A nanobody for Mediator subunit 31: a walk through the design trials

The target was Mediator of RNA polymerase II transcription subunit 31 from Ostreococcus, and the sequence used may be one domain of it.

Target, numbered from its first residue: MPTDAPTPPTDAERFELELEFVQALANPAYAHFLAVEGFLDDDRLIQFIHHLQYFERPEYARYVLYPHALAFRRALTSRRFRRAMANPRFARRCAETQRATWARGPGRGARDVDA

Starting nanobody, numbered straight along the chain: EVQLQASGGGLVQAGGSLRLSCAASGRTDSREYMAWFRQAPGKEREFVTAIYLLVGVTSYTDSVKGRFTISRDNAKNTVYLEMNSLKPEDTAVYYCATPGEETDEEEIDEKAYDYWGQGTQVTVSS

Co-folded model of the target and the binder:
Amino acid sequence: MPTDAPTPPTDAERFELELEFVQALANPAYAHFLAVEGFLDDDRLIQFIHHLQYFERPEYARYVLYPHALAFRRALTSRRFRRAMANPRFARRCAETQRATWARGPGRGARDVDA
Amino acid sequence: EVQLQASGGGLVQAGGSLRLSCAASGRTDSREYMAWFRQAPGKEREFVTAIYLLVGVTSYTDSVKGRFTISRDNAKNTVYLEMNSLKPEDTAVYYCATPGEETDEEEIDEKAYDYWGQGTQVTVSS
């Protein structure tokens, strides 16, 4: 029996990779790329996006650097939102909305574009 | 199920302003976005604007861009429509709506919406 099978990532390594990914998904240009390349039609990726909802729990949310990332992850669980992301104008509007949120500073939360 | 209550309509002169509200109650945790539609006498009901509740992205039909602003207060489960520079052609019954189940329909298509408010009359006189 060979013992050279790839070593699975540790829980800490897995957490760091998942944290990086959930924050990358909040980038509208990246989400747009995933949509037009067909990745957002892959059920395995969609299930993984659902798995990342654990970052909504307070003990994990505190590590998320971008205030909009959790809302964006949840929006990506909608097929309609994923379809909209394939439209470059919609992706651009998402980016514009996020920039407005960042201009008000981190931690301003629910006082988004309608404030 | 979700219940929607639209309010804030009235009579206003051209160039005036109104603010509509749409309060949602019941099972509100599944709402992806909320929209306003309007129906003028003798016309088909048409899309006006929508807001995605989680991410705040908005869309507007061309005829209201720059004059109307949709906004939200998620803590109150309420969406607002600020209408400025009103014109007689804005006269209509305004309906708020939200989808229930996820569908393949776009937000501009009224078939995307399972829950509708009763509507509020907006009348713009010249």

No laboratory measurements stand behind this account; the structures and the effects on binding were all computed.

Trial 1. The first trial made two changes to the binder: arginine in place of Tyr52 in CDR2 and aspartate in place of Glu107 in CDR3. Predicted affinity was much lower, and the parent stayed as it was. In the parent, Tyr52 lay against the target's Phe81 and Phe90, while Glu107 only grazed the target's Arg80. Neither new side chain could be placed reliably in the model. A likely reason is that a positive charge at position 52 suited neither the two phenylalanines nor nearby Arg80, though the paired change leaves the blame unassigned.

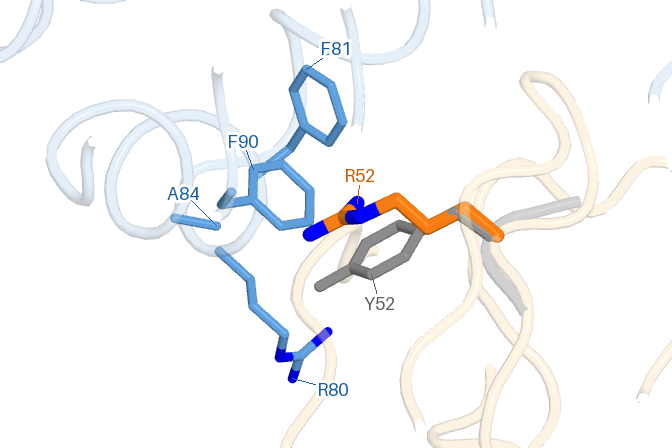
Arginine in place of Tyr52, laid onto the earlier design's pose, with the old side chain in gray, the new one in orange and the target's Arg80, Phe81, Ala84 and Phe90 in blue. Here and below, any dashes link polar atoms that lie close in one sampled model; some don't hold up in repeat predictions, and the text doesn't count them.

Trial 2. Next came a single change, serine in place of the binder's Thr103 in CDR3. Predicted affinity was essentially unchanged, so the parent was kept. Thr103 had made a hydrogen bond to the target's Arg80. Ser103 kept one and added another from its backbone. Both residues are small and carry a hydroxyl group, which probably explains why the swap mattered so little.

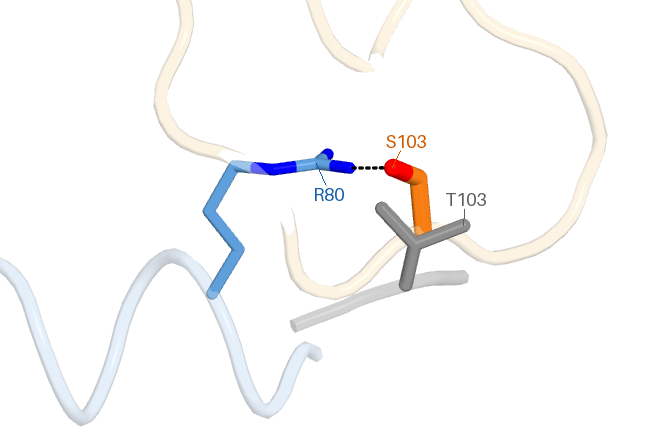
Serine in place of Thr103, shown with the target's Arg80.

Trial 3. Two CDR3 changes were made together: aspartate in place of Glu102 and tyrosine in place of Glu105. Predicted affinity was higher, and both changes were carried into a new parent. Glu102 had hydrogen-bonded to the target's Ser78 and to the backbone of Arg79. Asp102 instead formed salt bridges with Arg79, Arg80 and Arg83. Glu105 had offered only a backbone hydrogen bond to Arg80, and Tyr105 held no lasting contact in this model, while the binder's Gly100 gained a backbone hydrogen bond to Arg80. The gain plausibly came from setting a negative charge among three arginines, but the two changes were not separated.

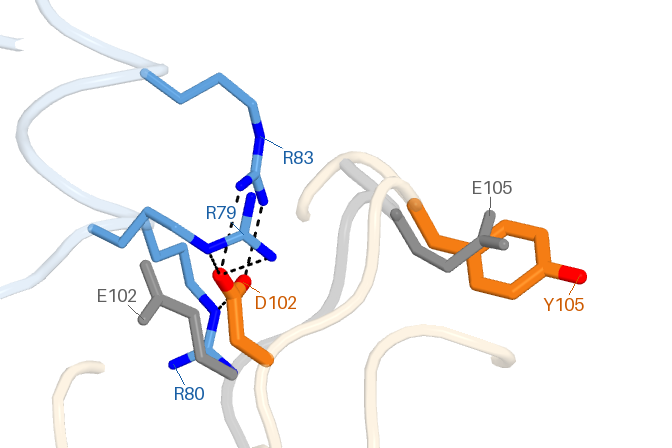
Aspartate in place of Glu102 and tyrosine in place of Glu105, with the old binder laid onto the new pose beside the target's Arg79, Arg80 and Arg83.

Trial 4. This trial put glutamate in place of the binder's Val57 in CDR2. Predicted affinity fell far below the parent's, and the change was dropped. Val57 had nestled against the target's Phe90, Arg93 and Cys94. The model could not settle Glu57 with any confidence. Arg93 might have seemed an inviting partner for an acid, but a charged side chain was probably a poor replacement for a small greasy one beside Phe90 and Cys94.

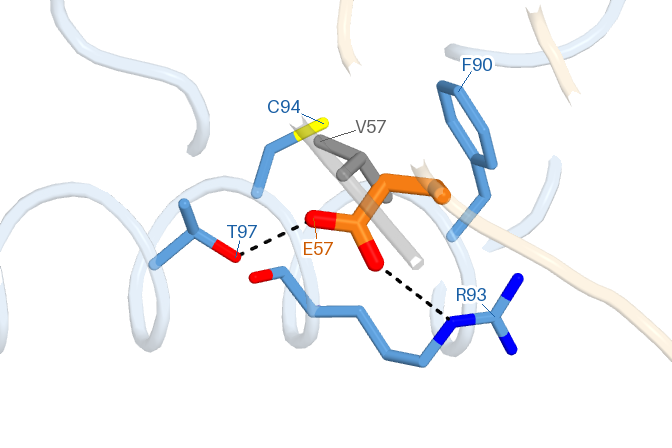
Glutamate in place of Val57, near the target's Phe90, Arg93, Cys94 and Thr97.

Trial 5. Here tryptophan was tried in place of the binder's Tyr52. The change is expected to enhance affinity, and Trp52 joined the parent. Tyr52 had touched the target's Phe81 and Phe90; Trp52 covered both and reached Arg80 and Ala84 as well. The binder's Ser59 gained contact with Arg93, including a hydrogen bond. In exchange, Glu32 lost its hydrogen bond to the backbone of Phe81, and Thr58 lost its backbone hydrogen bond to Arg93. The larger aromatic surface is the likeliest source of the benefit.

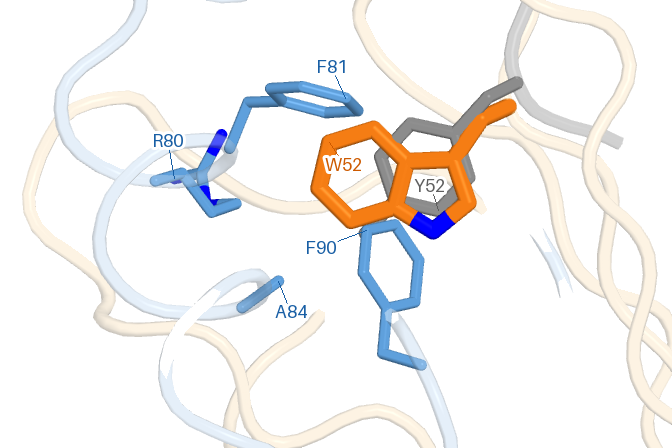
Tryptophan in place of Tyr52, with the target's Arg80, Phe81, Ala84 and Phe90.

Trial 6. Two changes were paired: glutamate in place of Trp52 and tyrosine in place of the binder's Asp104 in CDR3. Together they are expected to reduce affinity greatly, so the parent held. Trp52 had covered Arg80, Phe81, Ala84 and Phe90 on the target, and Asp104 had formed salt bridges with Arg79 and Arg83. Neither replacement had a dependable position in the model. The pair removed a broad aromatic from one place and a negative charge from another, and either loss could plausibly have hurt; the trial cannot say which did.

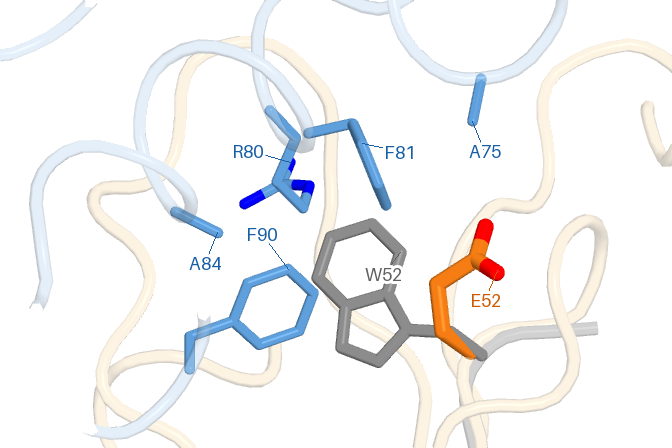
Glutamate in place of Trp52, with the target's Ala75, Arg80, Phe81, Ala84 and Phe90.

Trial 7. Glutamine was then placed where Trp52 had been, with nothing else changed. Predicted affinity came out about the same, and the parent was retained. Gln52 touched only Phe81, and the whole modelled pose shifted. The binder's Ser59 let go of Arg93 and Glu32 no longer rested against Arg80, but Arg31 moved in beside Arg74 and hydrogen-bonded to Thr77, both to its side chain and to its backbone. Those new contacts may have made up for the lost aromatic surface.

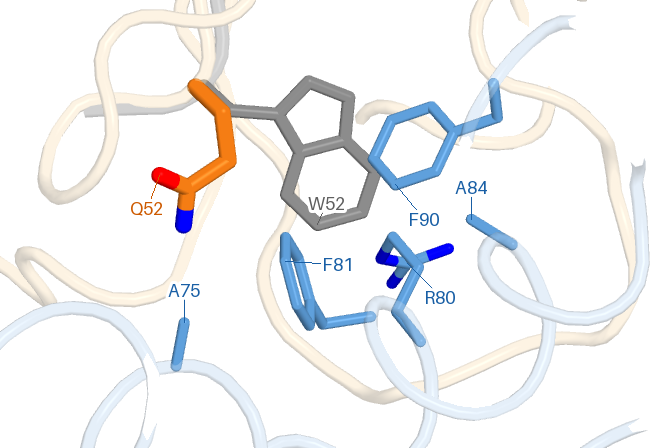
Glutamine in place of Trp52, with the target's Ala75, Arg80, Phe81, Ala84 and Phe90.

Trial 8. Two changes went in: aspartate in place of Trp52 and phenylalanine in place of Tyr105. Predicted affinity was much lower, leaving the parent untouched. Asp52 merely brushed Phe81 and Phe90, where Trp52 had made broad contact. Tyr105 had by now been resting against Ala84 and Phe90, whereas Phe105 scarcely met Arg80. The binder's Leu54 also moved from Arg74 to Phe81. A small charged group was probably a poor cover for the two phenylalanines, though the change at 105 may have contributed.

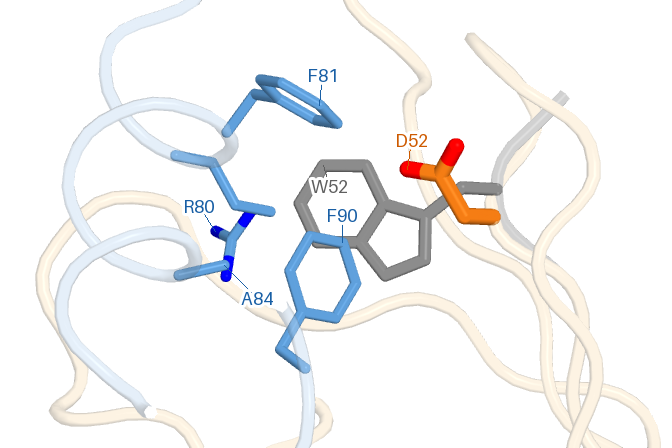
Aspartate in place of Trp52, with the target's Arg80, Phe81, Ala84 and Phe90.

Trial 9. Proline in place of the binder's Val55, in CDR2, was the only change. It is expected to reduce affinity, and it was not kept. The contacts do not explain this. Val55 had lain against Phe72 and Phe81; Pro55 touched both and added Ala71. Leu54 exchanged Ala75 for Ala71, and Tyr105 gained contact with Arg80. Proline's stiffness may have carried a cost that a contact list would not show.

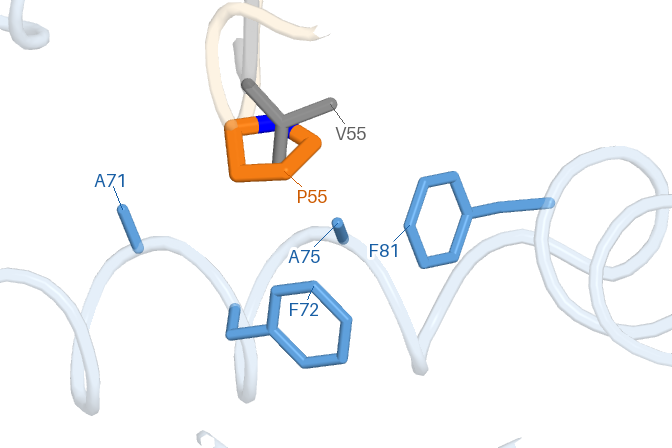
Proline in place of Val55, with the target's Ala71, Phe72, Ala75 and Phe81.

Trial 10. This trial joined tyrosine in place of the binder's Gly56, in CDR2, with arginine in place of Pro99, in CDR3. Predicted affinity dropped a long way, and neither change was carried on. Tyr56 found little to hold, skimming Thr97 and Arg111. Pro99 had rested against Arg80; Arg99 brought a second positive charge close to it. The hydrogen bonds from Ser59 to Arg93 and from the backbone of Gly100 to Arg80 both disappeared. Repulsion between like charges is a reasonable suspect, but Tyr56 was not tested without it.

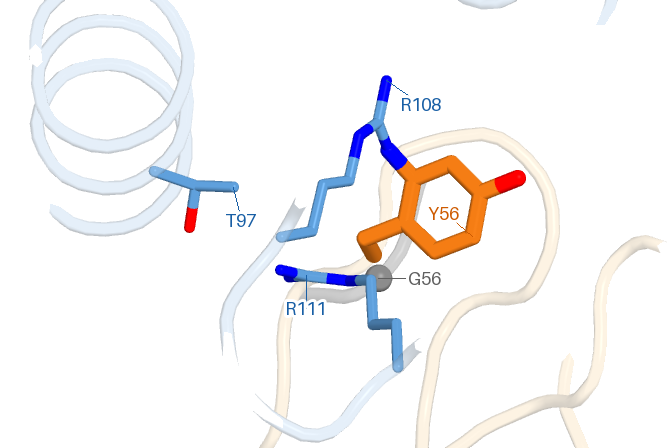
Tyrosine in place of Gly56, with the target's Thr97, Arg108 and Arg111.

Trial 11. The changes were tryptophan in place of the binder's Glu32, in CDR1, and tyrosine in place of Trp52. Predicted affinity was far lower, and the parent survived. Glu32 had hydrogen-bonded to Ser78 and formed a salt bridge with Arg80, while Trp32 simply lay against Ser78. Tyr52 kept Phe81 and Phe90 but gave up Arg80 and Ala84, and Ser59 lost its contacts with Arg93. Losing a negative charge opposite Arg80 probably did harm, alongside the narrower aromatic at 52.

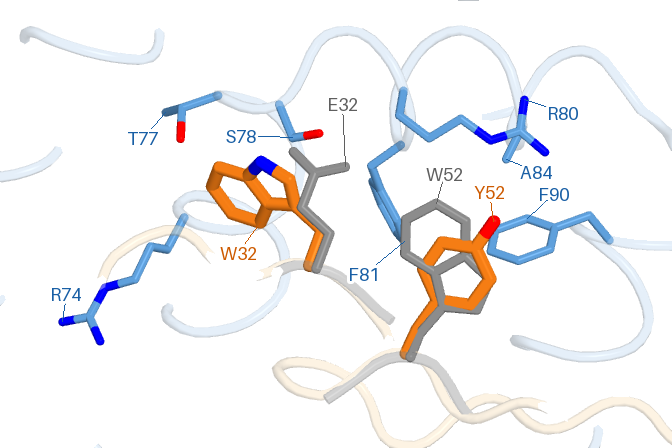
Tryptophan in place of Glu32 and tyrosine in place of Trp52, with the target's Arg74, Thr77, Ser78, Arg80, Phe81, Ala84 and Phe90.

Trial 12. Tyrosine again replaced Trp52, this time together with glutamate in place of Tyr105. The pair is expected to reduce affinity, and the parent stood. Tyr52 once more touched Phe81 and Phe90 only, and Glu105 hardly met Arg80 after Tyr105 had rested against Ala84 and Phe90. Ser59 lost Arg93, and Gly100 lost its backbone hydrogen bond to Arg80. Glu32 and the backbone of Thr58 picked up some hydrogen bonds, evidently not enough to compensate. Less aromatic surface at both positions fits the result, without dividing it between them.

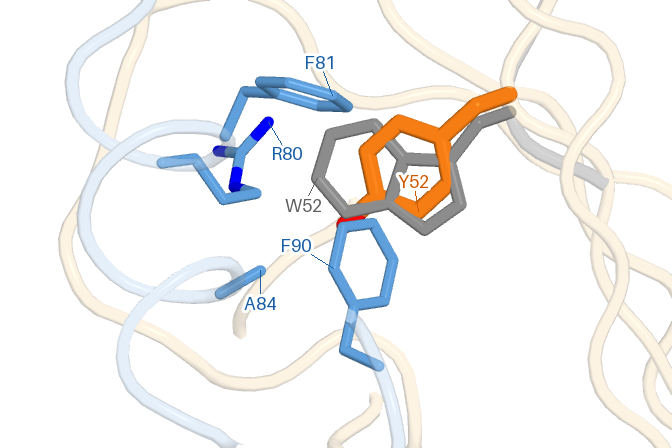
Tyrosine in place of Trp52, with the target's Arg80, Phe81, Ala84 and Phe90.

Trial 13. Arginine in place of the binder's Leu54 was combined with alanine in place of Pro99. Predicted affinity was much lower, so both were set aside. Arg54 still lay against Arg74 and Ala75, as Leu54 had, but now with its positive charge near that of Arg74. Ala99 lost most of Pro99's contact with Arg80. Elsewhere, Ser59 and Glu107 both lost their hold on Arg93. Charge repulsion at 54 is the plainest suspicion, with the trimmed residue at 99 a possible partner.

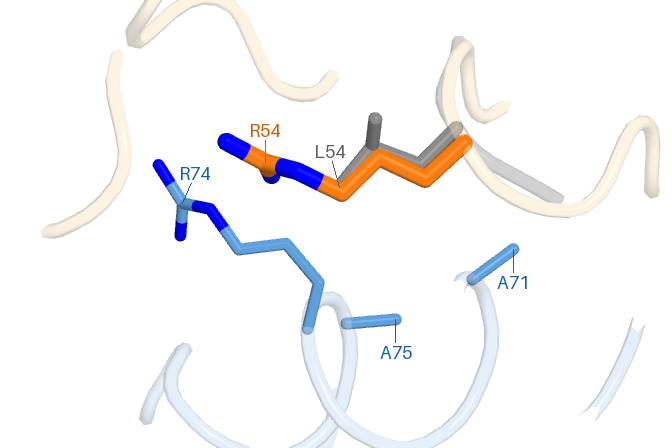
Arginine in place of Leu54, with the target's Ala71, Arg74 and Ala75.

Trial 14. Two modest changes were made: aspartate in place of Glu32 and serine in place of Thr103. Predicted affinity was higher, and both entered the parent. Asp32 kept the salt bridge with Arg80 but gave up the hydrogen bond to Ser78. Ser103 kept only a backbone hydrogen bond to Arg80. Meanwhile the binder's Arg31 settled beside Arg74 and hydrogen-bonded to both the side chain and the backbone of Thr77. Those Arg31 contacts may account for the gain. Serine at 103 had been neutral alone in an earlier parent, but aspartate at 32 was not tested by itself.

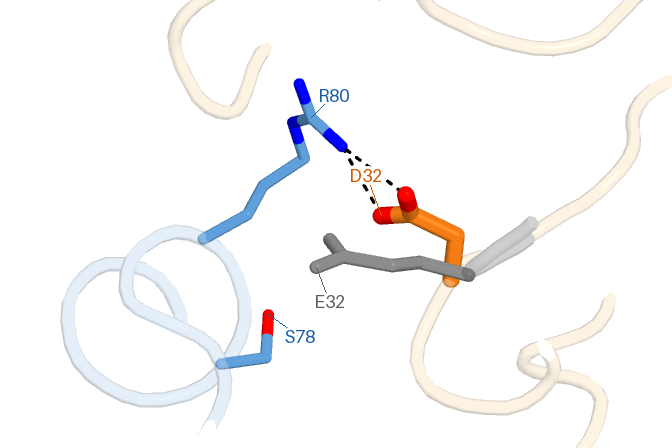
Aspartate in place of Glu32, with the target's Ser78 and Arg80.

Trial 15. Threonine in place of Arg31 was paired with isoleucine in place of Trp52. Predicted affinity was much lower, and the parent was unchanged. Thr31 made no durable contact, so the hydrogen bonds to Thr77 vanished. Ile52 touched only Phe90, losing Arg80, Phe81 and Ala84. Leu54 and Val57 also lost some of their contacts. Two shorter side chains had replaced two long-reaching ones, a plausible reason for the drop, though their shares are unknown.

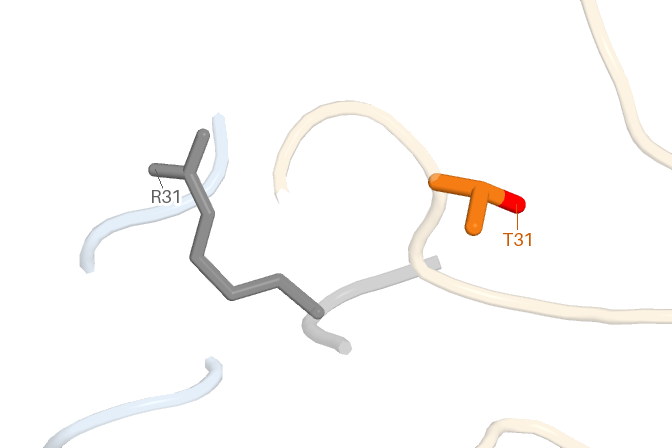
Threonine in place of Arg31, with the old binder laid onto the new pose and no target residue close enough to be drawn.

Trial 16. Isoleucine in place of Arg31 was tried on its own. It is expected to reduce affinity, and Arg31 was kept. Ile31 made no lasting contact, where Arg31 had rested against Arg74 and Ser78 and hydrogen-bonded to Thr77. Asp32 gained a hydrogen bond to Ser78, but Leu54 lost Ala71. A greasy side chain could not replace arginine's hydrogen bonds, which probably explains the fall.

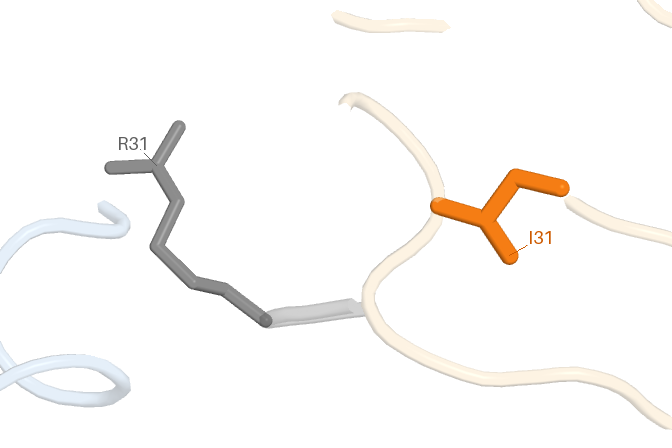
Isoleucine in place of Arg31, with the old binder laid onto the new pose and no target residue close enough to be drawn.

Trial 17. The pair from trial 12 returned in the newer parent: tyrosine in place of Trp52 and glutamate in place of Tyr105. Predicted affinity was again lower, and neither change was adopted. Tyr52 retained Phe81 and Phe90 but not Arg80 or Ala84, and Glu105 lost Tyr105's contact with Ala84. The reduced aromatic surface is again the likely reason, with the two positions still unseparated.

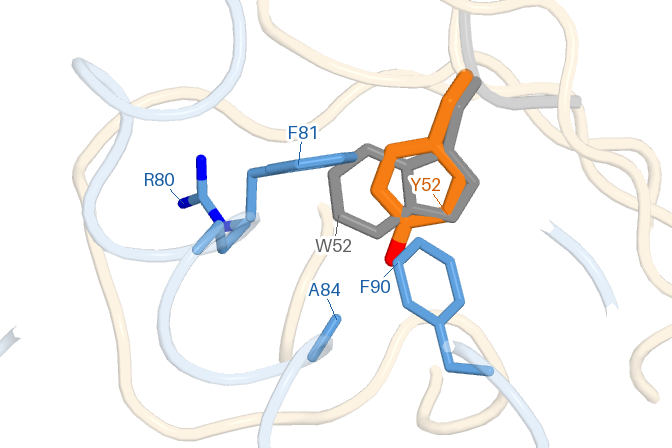
Tyrosine in place of Trp52, with the target's Arg80, Phe81, Ala84 and Phe90.

The best design overall was therefore the parent left by trial 14. It carried Asp32, Trp52, Asp102, Ser103 and Tyr105, and its predicted affinity was much higher than that of the starting nanobody.

Final nanobody: EVQLQASGGGLVQAGGSLRLSCAASGRTDSRDYMAWFRQAPGKEREFVTAIWLLVGVTSYTDSVKGRFTISRDNAKNTVYLEMNSLKPEDTAVYYCATPGEDSDYEEIDEKAYDYWGQGTQVTVSS

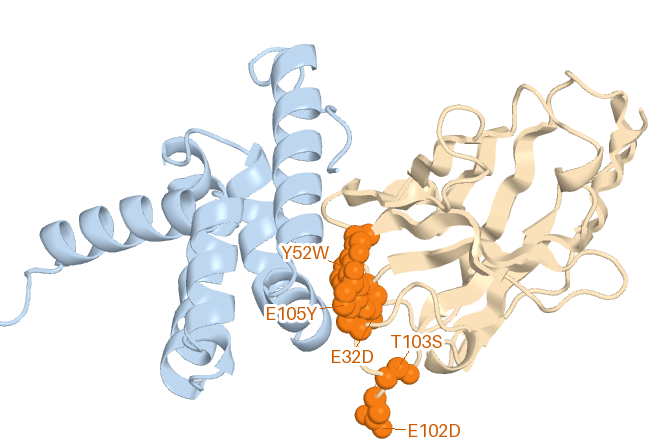
The whole final complex, with the target in pale blue, the binder in pale orange and the side chains that differ from the start as orange spheres.

What did this target want from a binder? The predictions favored a greasy CDR2 set against Phe72, Phe81 and Phe90, with acids placed among the surrounding arginines. At position 52 they favored a broad aromatic, and tryptophan beat tyrosine in a direct comparison. Glutamine matched tryptophan only with a shifted pose, and every charged residue tried there went with a large predicted loss, always alongside another change. Valine suited 57, where glutamate alone was very damaging, and 55, where proline alone was worse. Leucine at 54 looked preferable to arginine, though that test was shared with a change at 99.

Around the arginines, the favored design kept Asp32 facing Arg80 and Asp104 facing Arg79 and Arg83. Asp102 arrived in a successful pair, but its salt bridges were not among the main contacts of the final model, so its own value remains uncertain. Arginine at 31 was supported by the loss seen with isoleucine alone. Position 103 accepted threonine or serine. Tyrosine at 105 and proline at 99 were favored more tentatively, since their replacements were always tested in company.

The main thing to avoid, on these predictions, was a new positive charge facing Arg74 or Arg80. Arg31 was the instructive exception: it sat beside Arg74 but also had Thr77 to hydrogen-bond with. The other was a charged side chain where CDR2 meets Phe81 and Phe90.